A leucine caps the short C-terminal strand of the target, a winged helix-turn-helix domain-containing protein from Psychrobacter. That strand, with nearby loops and helices, forms the site for an antibody Fv built from a heavy chain (HC) and a light chain (LC). Every structure and effect described here is computed, and none has been confirmed by experiment.

Target sequence: MNTTQPKQNYKQIIHNHMLGGKTISTMEAFTQYGITCFLQRISELRATGVIIQDETVKQNGKRFKRYWIDKQANDLSDEVTL

Starting Fv: VH: QVQLQESGPGLVKPSETLSLTCTVSGGSYSVSRGSWGWIRQPPGKGLEWIGSIYNGESTYYNPSLKSRVTISVDTSKNQFSLKMNSMTAADTAVYYCARIIRVKLPGLEEPKGVFFDYWGQGTLVTVSS VL: QSALTQPPSVSGAPGQRVAISCTGSSANIGAGLFVHWYQQLPRTAPKLLIYGNSQRASGVPDRFSGSQSGTSASLVITGLQPEDEADYFCQSADLRLAADVFGTGTKVTVL

Modelled complex:
């Protein structure tokens, strides 16, 4: 049986990582999970309505973003469950 | 019941920055605890989503506009705002603010989209020399 | 090349049924993302009619109904009334565009 690694699977991996209370960056997504299209997966999650915080980290003249989910921010009454 | 009202200039010169504010009233919680969006409509045309702000800090912008758009909140005034740089005639439109509601299925953590349940009345912004 | 395409117009006499299609793709409706519908009366802001494919917003008469199948959605108005003359827009998230998108809009004319 072929093991498939669709972009949708990567989206779920990144989502579960952040739901576990951890931050993640592009480099960490690659080193931990082999994901090379990380920013597109973040954009896809946001388009579905997942609230993802980010901050720019500056280190040695380089800038990159770190992403996470604040559980309190996602528990607000601004949602409906069908 | 939540009410939204846009305010700002109706006329902007080309290359200038548009600044609009949406005042949120009638609700039981501050603007920093809700989710809010900006949508625009050129005269006689369809609707275009500009961007959203969730919980007073998480922003998400239409990629076609991202480099020109900033959305922010002012919790003390219970307002959220739109700034759009480098305005052109193509940006002439009615601008609406709206409240965002996320839609989830039971047992799934990932929402399956958002909708806009309350809208402001809209404000026409004309970009003209 | 709109992500959600609607017919430009439909018409019906009072009491008749009209249907408005919203044709999407595997990047939006076909990805399991919900469709929402808005009514825009002349010179007014849009008003939410239907959310989550088929749920009526508060105060919306049951002659408005929504459905989804495959990559498309439909809004049906039965018992058409003169006050239903308006523009109607569908809306969904789109994963390819990484954006919320609105349909091209449909003008309903009551004859």
């Amino acid at each position: 049986m072929n093991t498939t690694q669709p972009k949708q699977n990567y989206k779920q991996i990144i989502h579960n990582h952040m739901l576990g209370g951890k931050t993640i960056s592009t480099m960490e997504a690659f080193t931990q999970y082999g994901i090379t299209c990380f920013l597109q997966r973040i954009s896809e999650l946001r388009a579905t309505g997942v609230i993802i915080q980010d901050e720019t980290v500056k280190q040695n003249g380089k800038r990159f973003k770190r992403y996470w989910i604040d559980k309190q921010a996602n528990d607000l009454s601004d949602e409906v469950t069908l | 019941q939540v009410q939204l009202q846009e305010s700002g200039p109706g006329l902007v010169k080309p290359s200038e920055t548009l600044s609009l504010t949406c005042t949120v009233s009638g609700g039981s919680y501050s603007v920093s605890r809700g989710s809010w969006g900006w949508i625009r409509q050129p005269p006689g045309k369809g609707l275009e989503w500009i961007g959203s702000i969730y919980n007073g800090e998480s922003t998400y912008y239409n990629p076609s506009l991202k480099s020109r758009v900033t959305i922010s909140v002012d919790t003390s005034k219970n307002q959220f705002s739109l700034k759009m740089n480098s305005m052109t005639a193509a940006d002439t439109a009615v601008y609406y603010c709206a409240r965002i509601i996320r839609v989830k299925l039971p047992g799934l953590e990932e929402p399956k989209g958002v909708f806009f349940d309350y809208w402001g009345q809209g404000t026409l912004v004309t970009v003209s020399s | 090349q709109s992500a959600l395409t609607q017919p430009p117009s439909v018409s019906g006499a009072p009491g008749q049924r009209v249907a408005i299609s919203c044709t999407g793709s595997s990047a939006n409706i076909g990805a399991g993302l919900f469709v929402h519908w808005y009514q825009q009366l002349p010179r007014t802001a849009p008003k939410l009619l239907i959310y989550g494919n088929s749920q009526r917003a508060s105060g919306v008469p049951d002659r408005f109904s929504g459905s989804q199948s495959g990559t498309s959605a439909s809004l049906v108005i039965t018992g058409l009334q003169p006050e239903d003359e308006a523009d109607y827009f569908c809306q969904s998230a789109d994963l390819r565009l990484a954006a919320d998108v609105f349909g091209t809009g449909t003008k309903v004319t009551v004859l």

Numbering runs sequentially along each chain, and residues without an HC or LC label belong to the target. In the starting model, HC R102 and HC K104 of CDR-H3 pair backbone to backbone with D78, V80 and L82, much as strands do in a sheet, and both form salt bridges with E79. Further along the loop, HC E110, HC P111 and HC G113 gather around T48. Each variant is built on and compared with the template, the best design so far.

Variant 1 is evaluated with HC N55->H and HC E57->Q, which together help predicted binding. In CDR-H2, the asparagine touches L76 and hydrogen bonds to the A73 backbone, whereas the histidine rests on I51 and bonds to D78. HC position 57 only grazes Q53 either way, though shedding its charge may suit a site with several acidic residues. Neither substitution can be credited alone, and both enter the template.

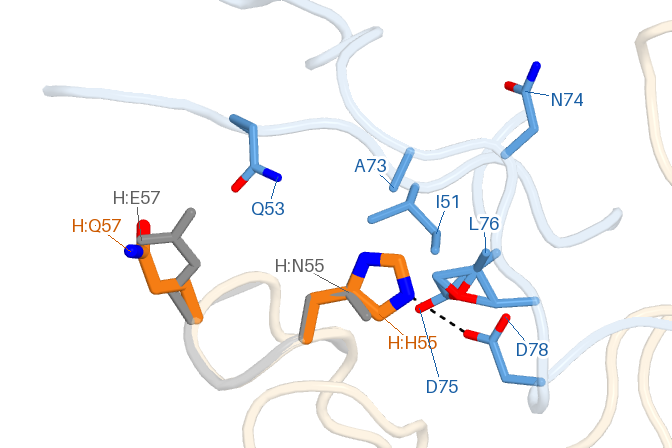
HC N55->H and HC E57->Q near I51, Q53, A73, L76 and D78, with old side chains gray, new ones orange and target residues blue. Dashes in these pictures mark polar contacts in a single prediction; the description keeps to bonds found in a majority of the models.

If HC T59->D is introduced, as in variant 2, the predicted verdict is impaired binding. Both side chains lie at the fringe of R46, and the aspartate forms no salt bridge with it. The contacts do not explain the loss.

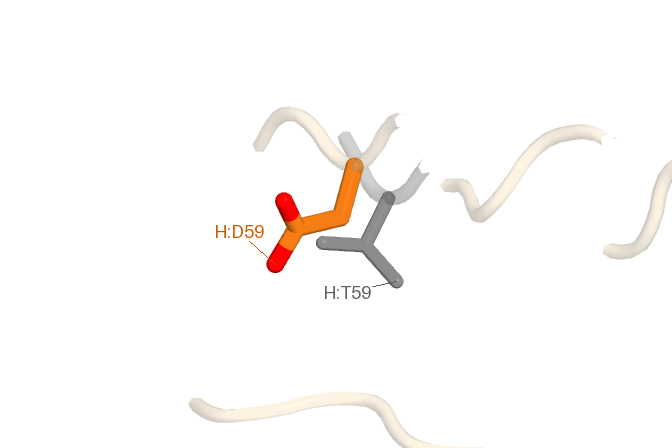
HC T59->D, with no target residue near enough to draw.

When you put HC G113->A and LC Y51->K into the binder for variant 3, predicted affinity falls sharply. The glycine's backbone bond to T48 disappears and the Fv docks differently, while the LC framework position stays marginal, near L82. CDR-H3 may need glycine's conformational freedom, although the lysine could also be responsible.

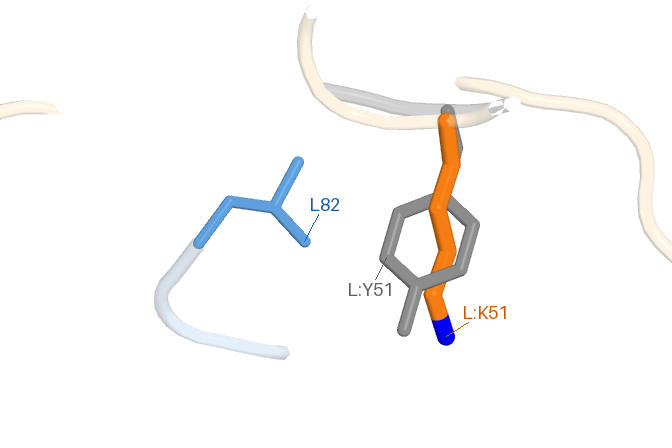
LC Y51->K beside L82, with the template superimposed on the variant's pose.

If HC S35->A and HC G113->I are applied, giving variant 4, modelled binding goes far down. Alanine lacks the hydroxyl of the CDR-H1 serine, a residue that bonds to D78, and isoleucine adds a branched side chain where glycine meets T48. Either could be disruptive, but the complex cannot be placed reliably, so its contacts are unknown.

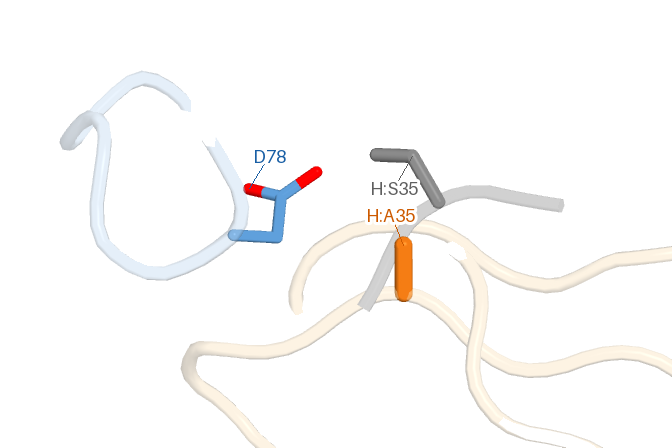
HC S35->A beside D78.

In brief, the prediction for variant 5, HC S58->G with LC G52->D, is much worse. In the template, the serine bonds to the I52 backbone and the CDR-L2 glycine skims L82. Losing a hydroxyl or placing an acid near the target's C terminus might be costly, but again no dependable binding mode emerges.

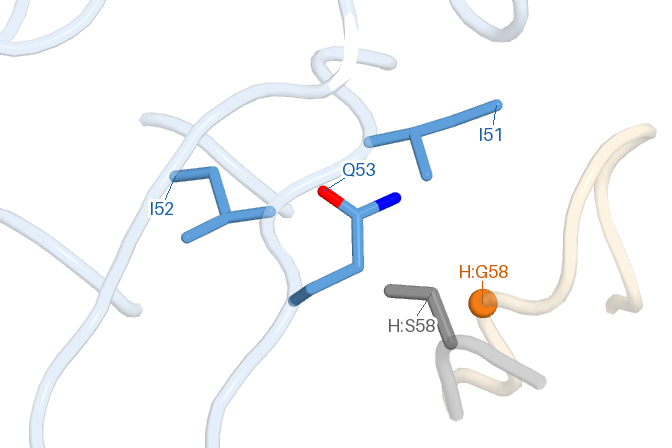
HC S58->G near I51, I52 and Q53.

Variant 6 is evaluated with HC L105->F and LC L95->F, which hurt predicted binding. HC position 105 remains at the margin of T81. In CDR-L3, the new ring keeps leucine's contact with E44 and its backbone bond to Q40, and also reaches T48. Added contact therefore need not mean a better fit.

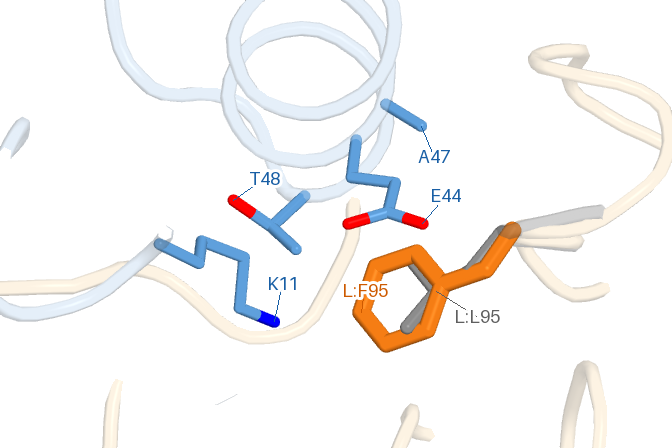
LC L95->F among K11, E44, A47 and T48.

If HC Y60->M and LC A98->Q are introduced in variant 7, the computed verdict is essentially no change. Methionine still lies against R46 and A47 but gives up tyrosine's hydrogen bonds to the S43 and A47 backbone. The CDR-L3 glutamine meets S43 just as alanine does. Packing may thus matter more than the hydroxyl at HC position 60. The template stands.

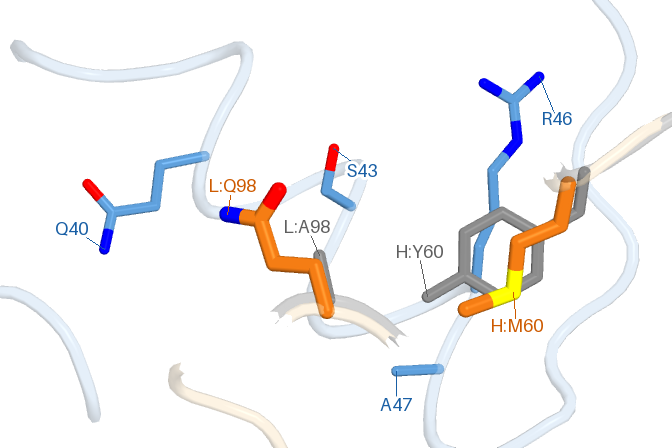
HC Y60->M and LC A98->Q with Q40, S43, R46 and A47.

When you put in HC S58->T and HC Y60->E for variant 8, expected affinity drops steeply. Both CDR-H2 positions lose stable contact, and HC E110 lets go of H15 and T48. Unlike methionine, a charged glutamate is probably a poor replacement for tyrosine's packing surface, though the threonine may share the blame.

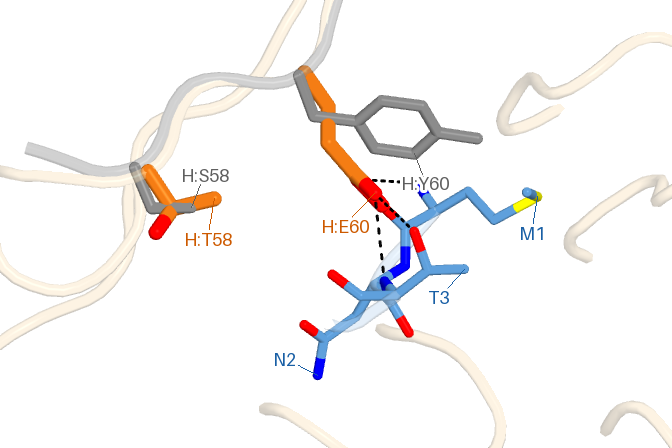
HC Y60->E and HC S58->T with M1, N2 and T3, the template overlaid on the variant's pose.

If HC R102->T and HC P106->M are applied in variant 9, predicted binding goes down. Threonine preserves the backbone pairing with D78 and V80 but loses arginine's salt bridges to D78 and E79 and its reach to G49 and I51. Methionine exchanges proline's packing against T81 and L82 for a backbone bond to L82. The Fv shifts and CDR-H2 leaves I51, suggesting that backbone pairing alone does not fix its orientation.

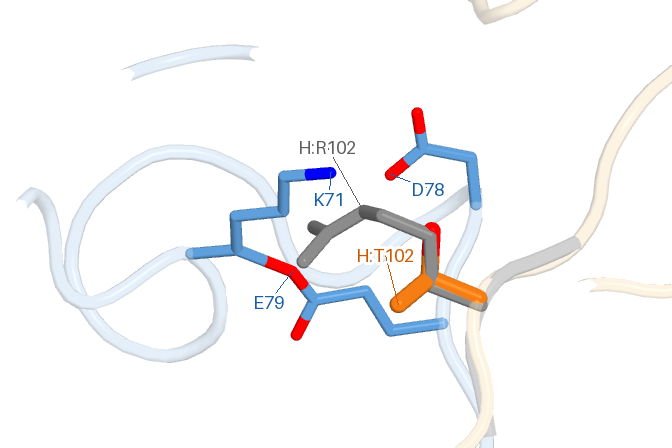
HC R102->T with K71, D78 and E79, the template overlaid on the variant's pose.

Summed up, variant 10, HC R33->I with HC P106->I, is predicted to be far worse. The CDR-H1 arginine hovers near D75, L76 and D78, but its replacement lies against H15 and V50 in a different docking arrangement. HC I106 retains contact with T81 and L82 and adds a backbone bond to the latter. The lost positive charge may help orient the template toward the acidic loop.

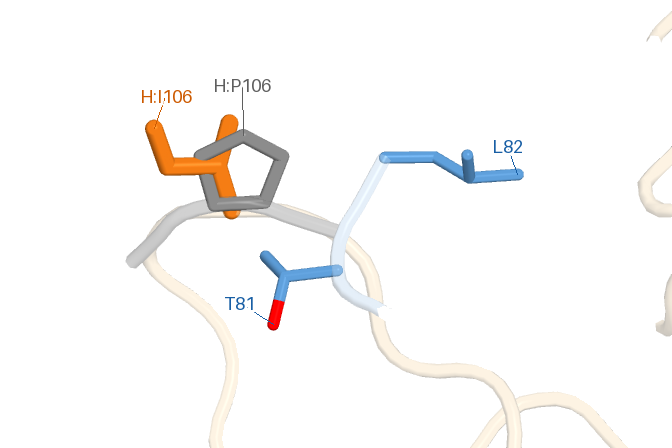
HC P106->I with T81 and L82, the template overlaid on the variant's pose.

Variant 11 is evaluated with HC P111->N alone, which hurts modelled binding. Contact moves from G49 and V50 to T48 and V50. Meanwhile HC E109 loses L19, and HC E110 loses both H15 and its salt bridge to K11. Proline's rigid ring probably holds this stretch of CDR-H3 in shape for its neighbors.

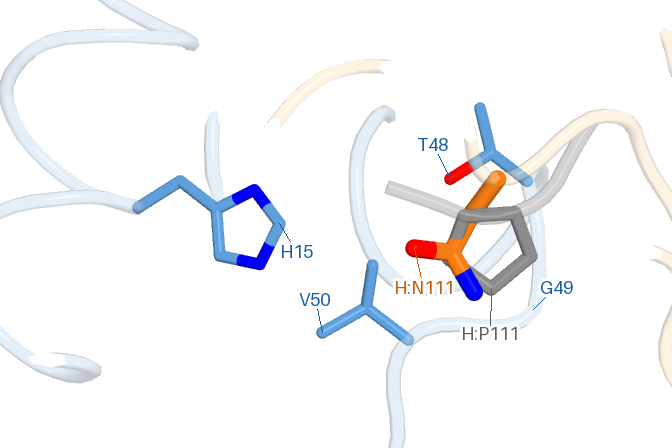
HC P111->N among H15, T48, G49 and V50.

If LC D100->N is introduced, as in variant 12, the predicted verdict is improved binding. This CDR-L3 position only brushes A47 before and after, so direct contacts offer no explanation. Asparagine has nearly the shape of aspartate, which suggests a benefit from removing the charge. The substitution joins the template.

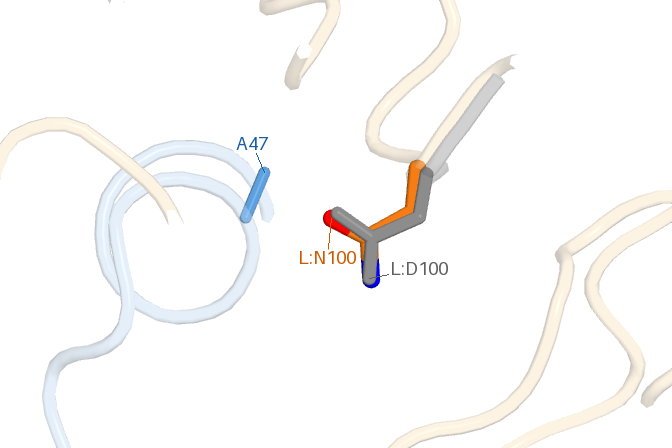
LC D100->N beside A47.

When you put in HC I101->A and HC R102->N for variant 13, computed affinity falls a long way. Isoleucine lies along D78, E79 and V80, whereas alanine makes no lasting contact. Asparagine keeps neither arginine's salt bridges nor its backbone pairing. Shortening both side chains appears to loosen CDR-H3 from the strand, and new CDR-H2 hydrogen bonds do not compensate.

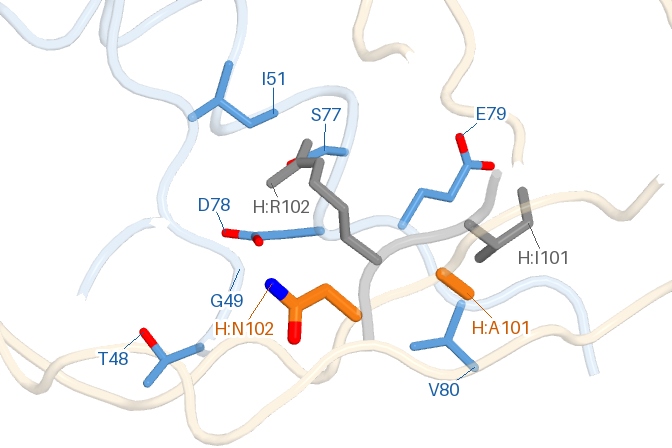
HC R102->N and HC I101->A near G49, I51, D78, E79 and V80.

If HC P106->E is applied in variant 14, predicted binding stays about flat. Glutamate has the backbone NH that proline lacks, and a backbone bond to L82 replaces the packing against T81 and L82. LC Q55 also reaches L82. The exchange seems roughly even, and the template is unchanged.

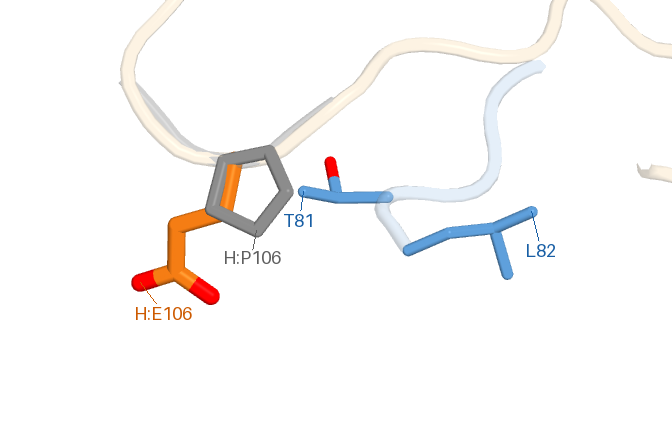
HC P106->E beside T81 and L82.

In a word, the prediction for variant 15, HC H55->N with HC P106->E, is better. The restored asparagine gives up I51 and D78, keeps L76 and bonds to the backbone of A73 and D75. The glutamate bonds to L82 while retaining T81. CDR-H1 also rearranges: HC Y29 bonds to D78, HC R33 bonds to S77, and HC S35 switches to a backbone bond with D78. Since the glutamate alone is neutral, the reversion appears to help, at least in its company. Both are carried forward.

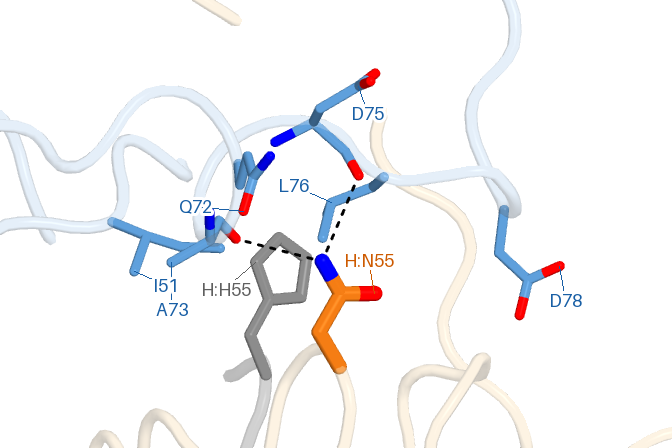
HC H55->N among I51, A73, D75, L76 and D78.

Variant 16 is evaluated with LC L33->F and LC L95->F, which badly hurt predicted binding. The CDR-L1 ring adds A47 to leucine's contact with T48, and LC position 95 stays on E44. HC R99 gains a salt bridge to D78, but HC K104 loses its bridge to E79. Extra bulk against the helix may disturb the fit along the strand.

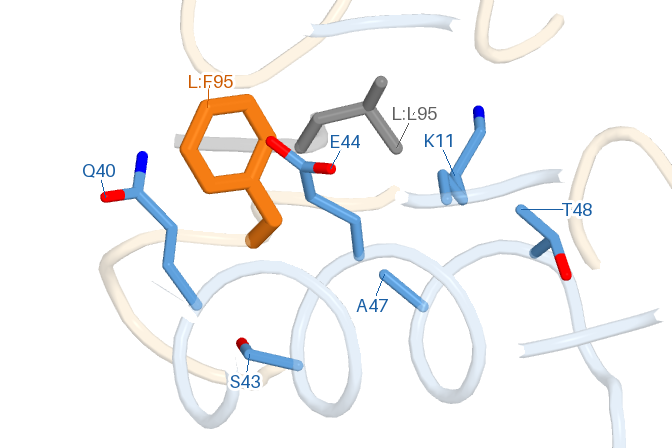
LC L95->F with K11, Q40, S43, E44, A47 and T48.

If HC S35->T and LC L95->I are introduced in variant 17, the modelled verdict is severe impairment. Isoleucine still meets E44, but threonine loses the backbone bond to D78. The bonds from HC R33 to S77 and HC N55 to D75 also disappear. Both new side chains branch close to the backbone, which these positions may accommodate poorly.

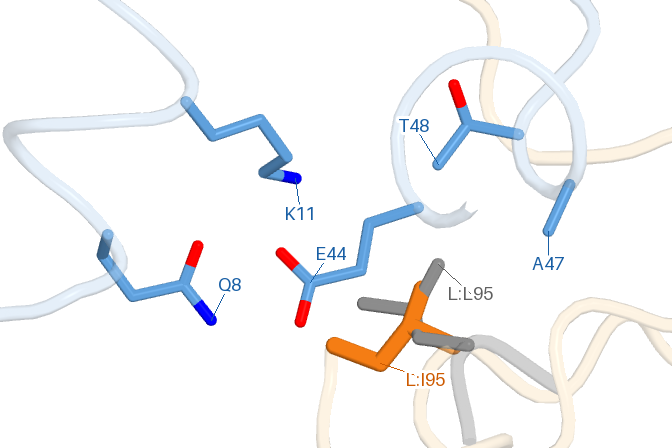
LC L95->I with Q8, K11, E44, A47 and T48.

When you put in HC Y54->H and LC D94->E for variant 18, predicted affinity falls. The smaller CDR-H2 ring keeps I51 but no longer spans to L76, and the CDR-L3 acid remains at the edge of A47. Heavy-chain bonds to D75, S77 and D78 are lost too, so tyrosine may help seat this target loop.

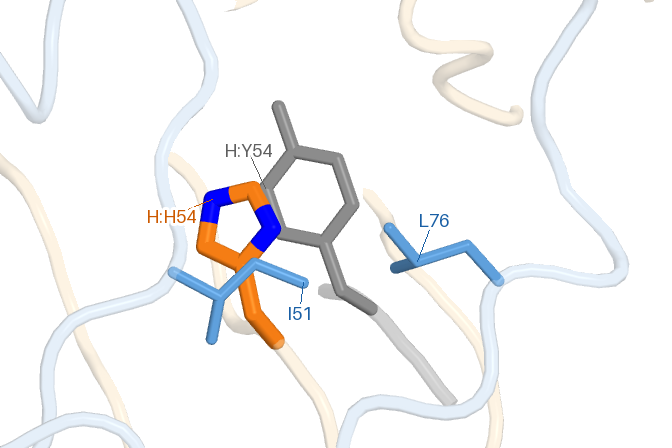
HC Y54->H beside I51 and L76.

The best design overall is variant 15, which differs from the start by HC E57->Q, HC P106->E and LC D100->N. It is predicted to bind far better than the starting Fv, and its interface is modelled with confidence.

Final Fv: VH: QVQLQESGPGLVKPSETLSLTCTVSGGSYSVSRGSWGWIRQPPGKGLEWIGSIYNGQSTYYNPSLKSRVTISVDTSKNQFSLKMNSMTAADTAVYYCARIIRVKLEGLEEPKGVFFDYWGQGTLVTVSS VL: QSALTQPPSVSGAPGQRVAISCTGSSANIGAGLFVHWYQQLPRTAPKLLIYGNSQRASGVPDRFSGSQSGTSASLVITGLQPEDEADYFCQSADLRLAANVFGTGTKVTVL

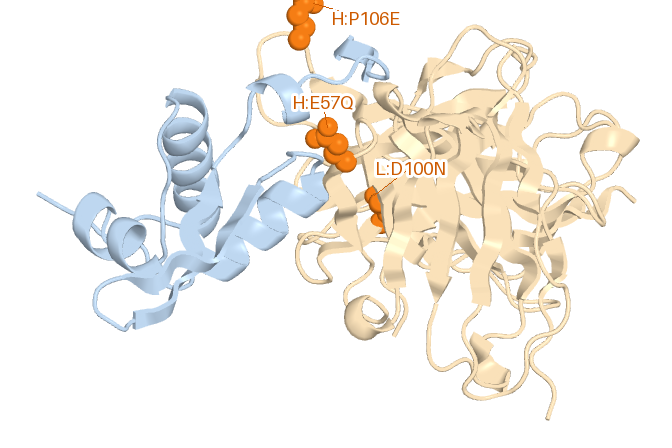
The final complex, with the target pale blue, the binder pale orange and side chains that differ from the start as orange spheres.

The predictions favor a binder whose CDR-H3 pairs with the target's terminal strand. Long basic side chains at HC positions 102 and 104 complement E79, while hydrophobic HC I101, HC V103, HC F115 and LC F34 cover V80 and L82. Glutamate at HC position 106 extends the backbone pairing, though it brings no gain alone. Near T48, the favored loop keeps proline at HC position 111 and probably needs glycine at HC position 113, with HC E110 facing K11. Around I51 and the A73 to D78 segment, the best model uses aromatic HC Y54 and the small polar HC S35 and HC N55. HC position 60 appears to need a sizable uncharged side chain against R46 and A47. At the rim, an amide is preferred to an acid at LC position 100, and possibly at HC position 57.

The predictions disfavor aspartate at HC position 59 and asparagine at HC position 111. They also argue against shortening HC I101 or HC R102, enlarging HC G113, replacing HC S35 or HC S58, and putting bulkier or differently branched residues in place of LC L33 and LC L95. These latter cautions are less certain, because each rests on substitutions made in pairs.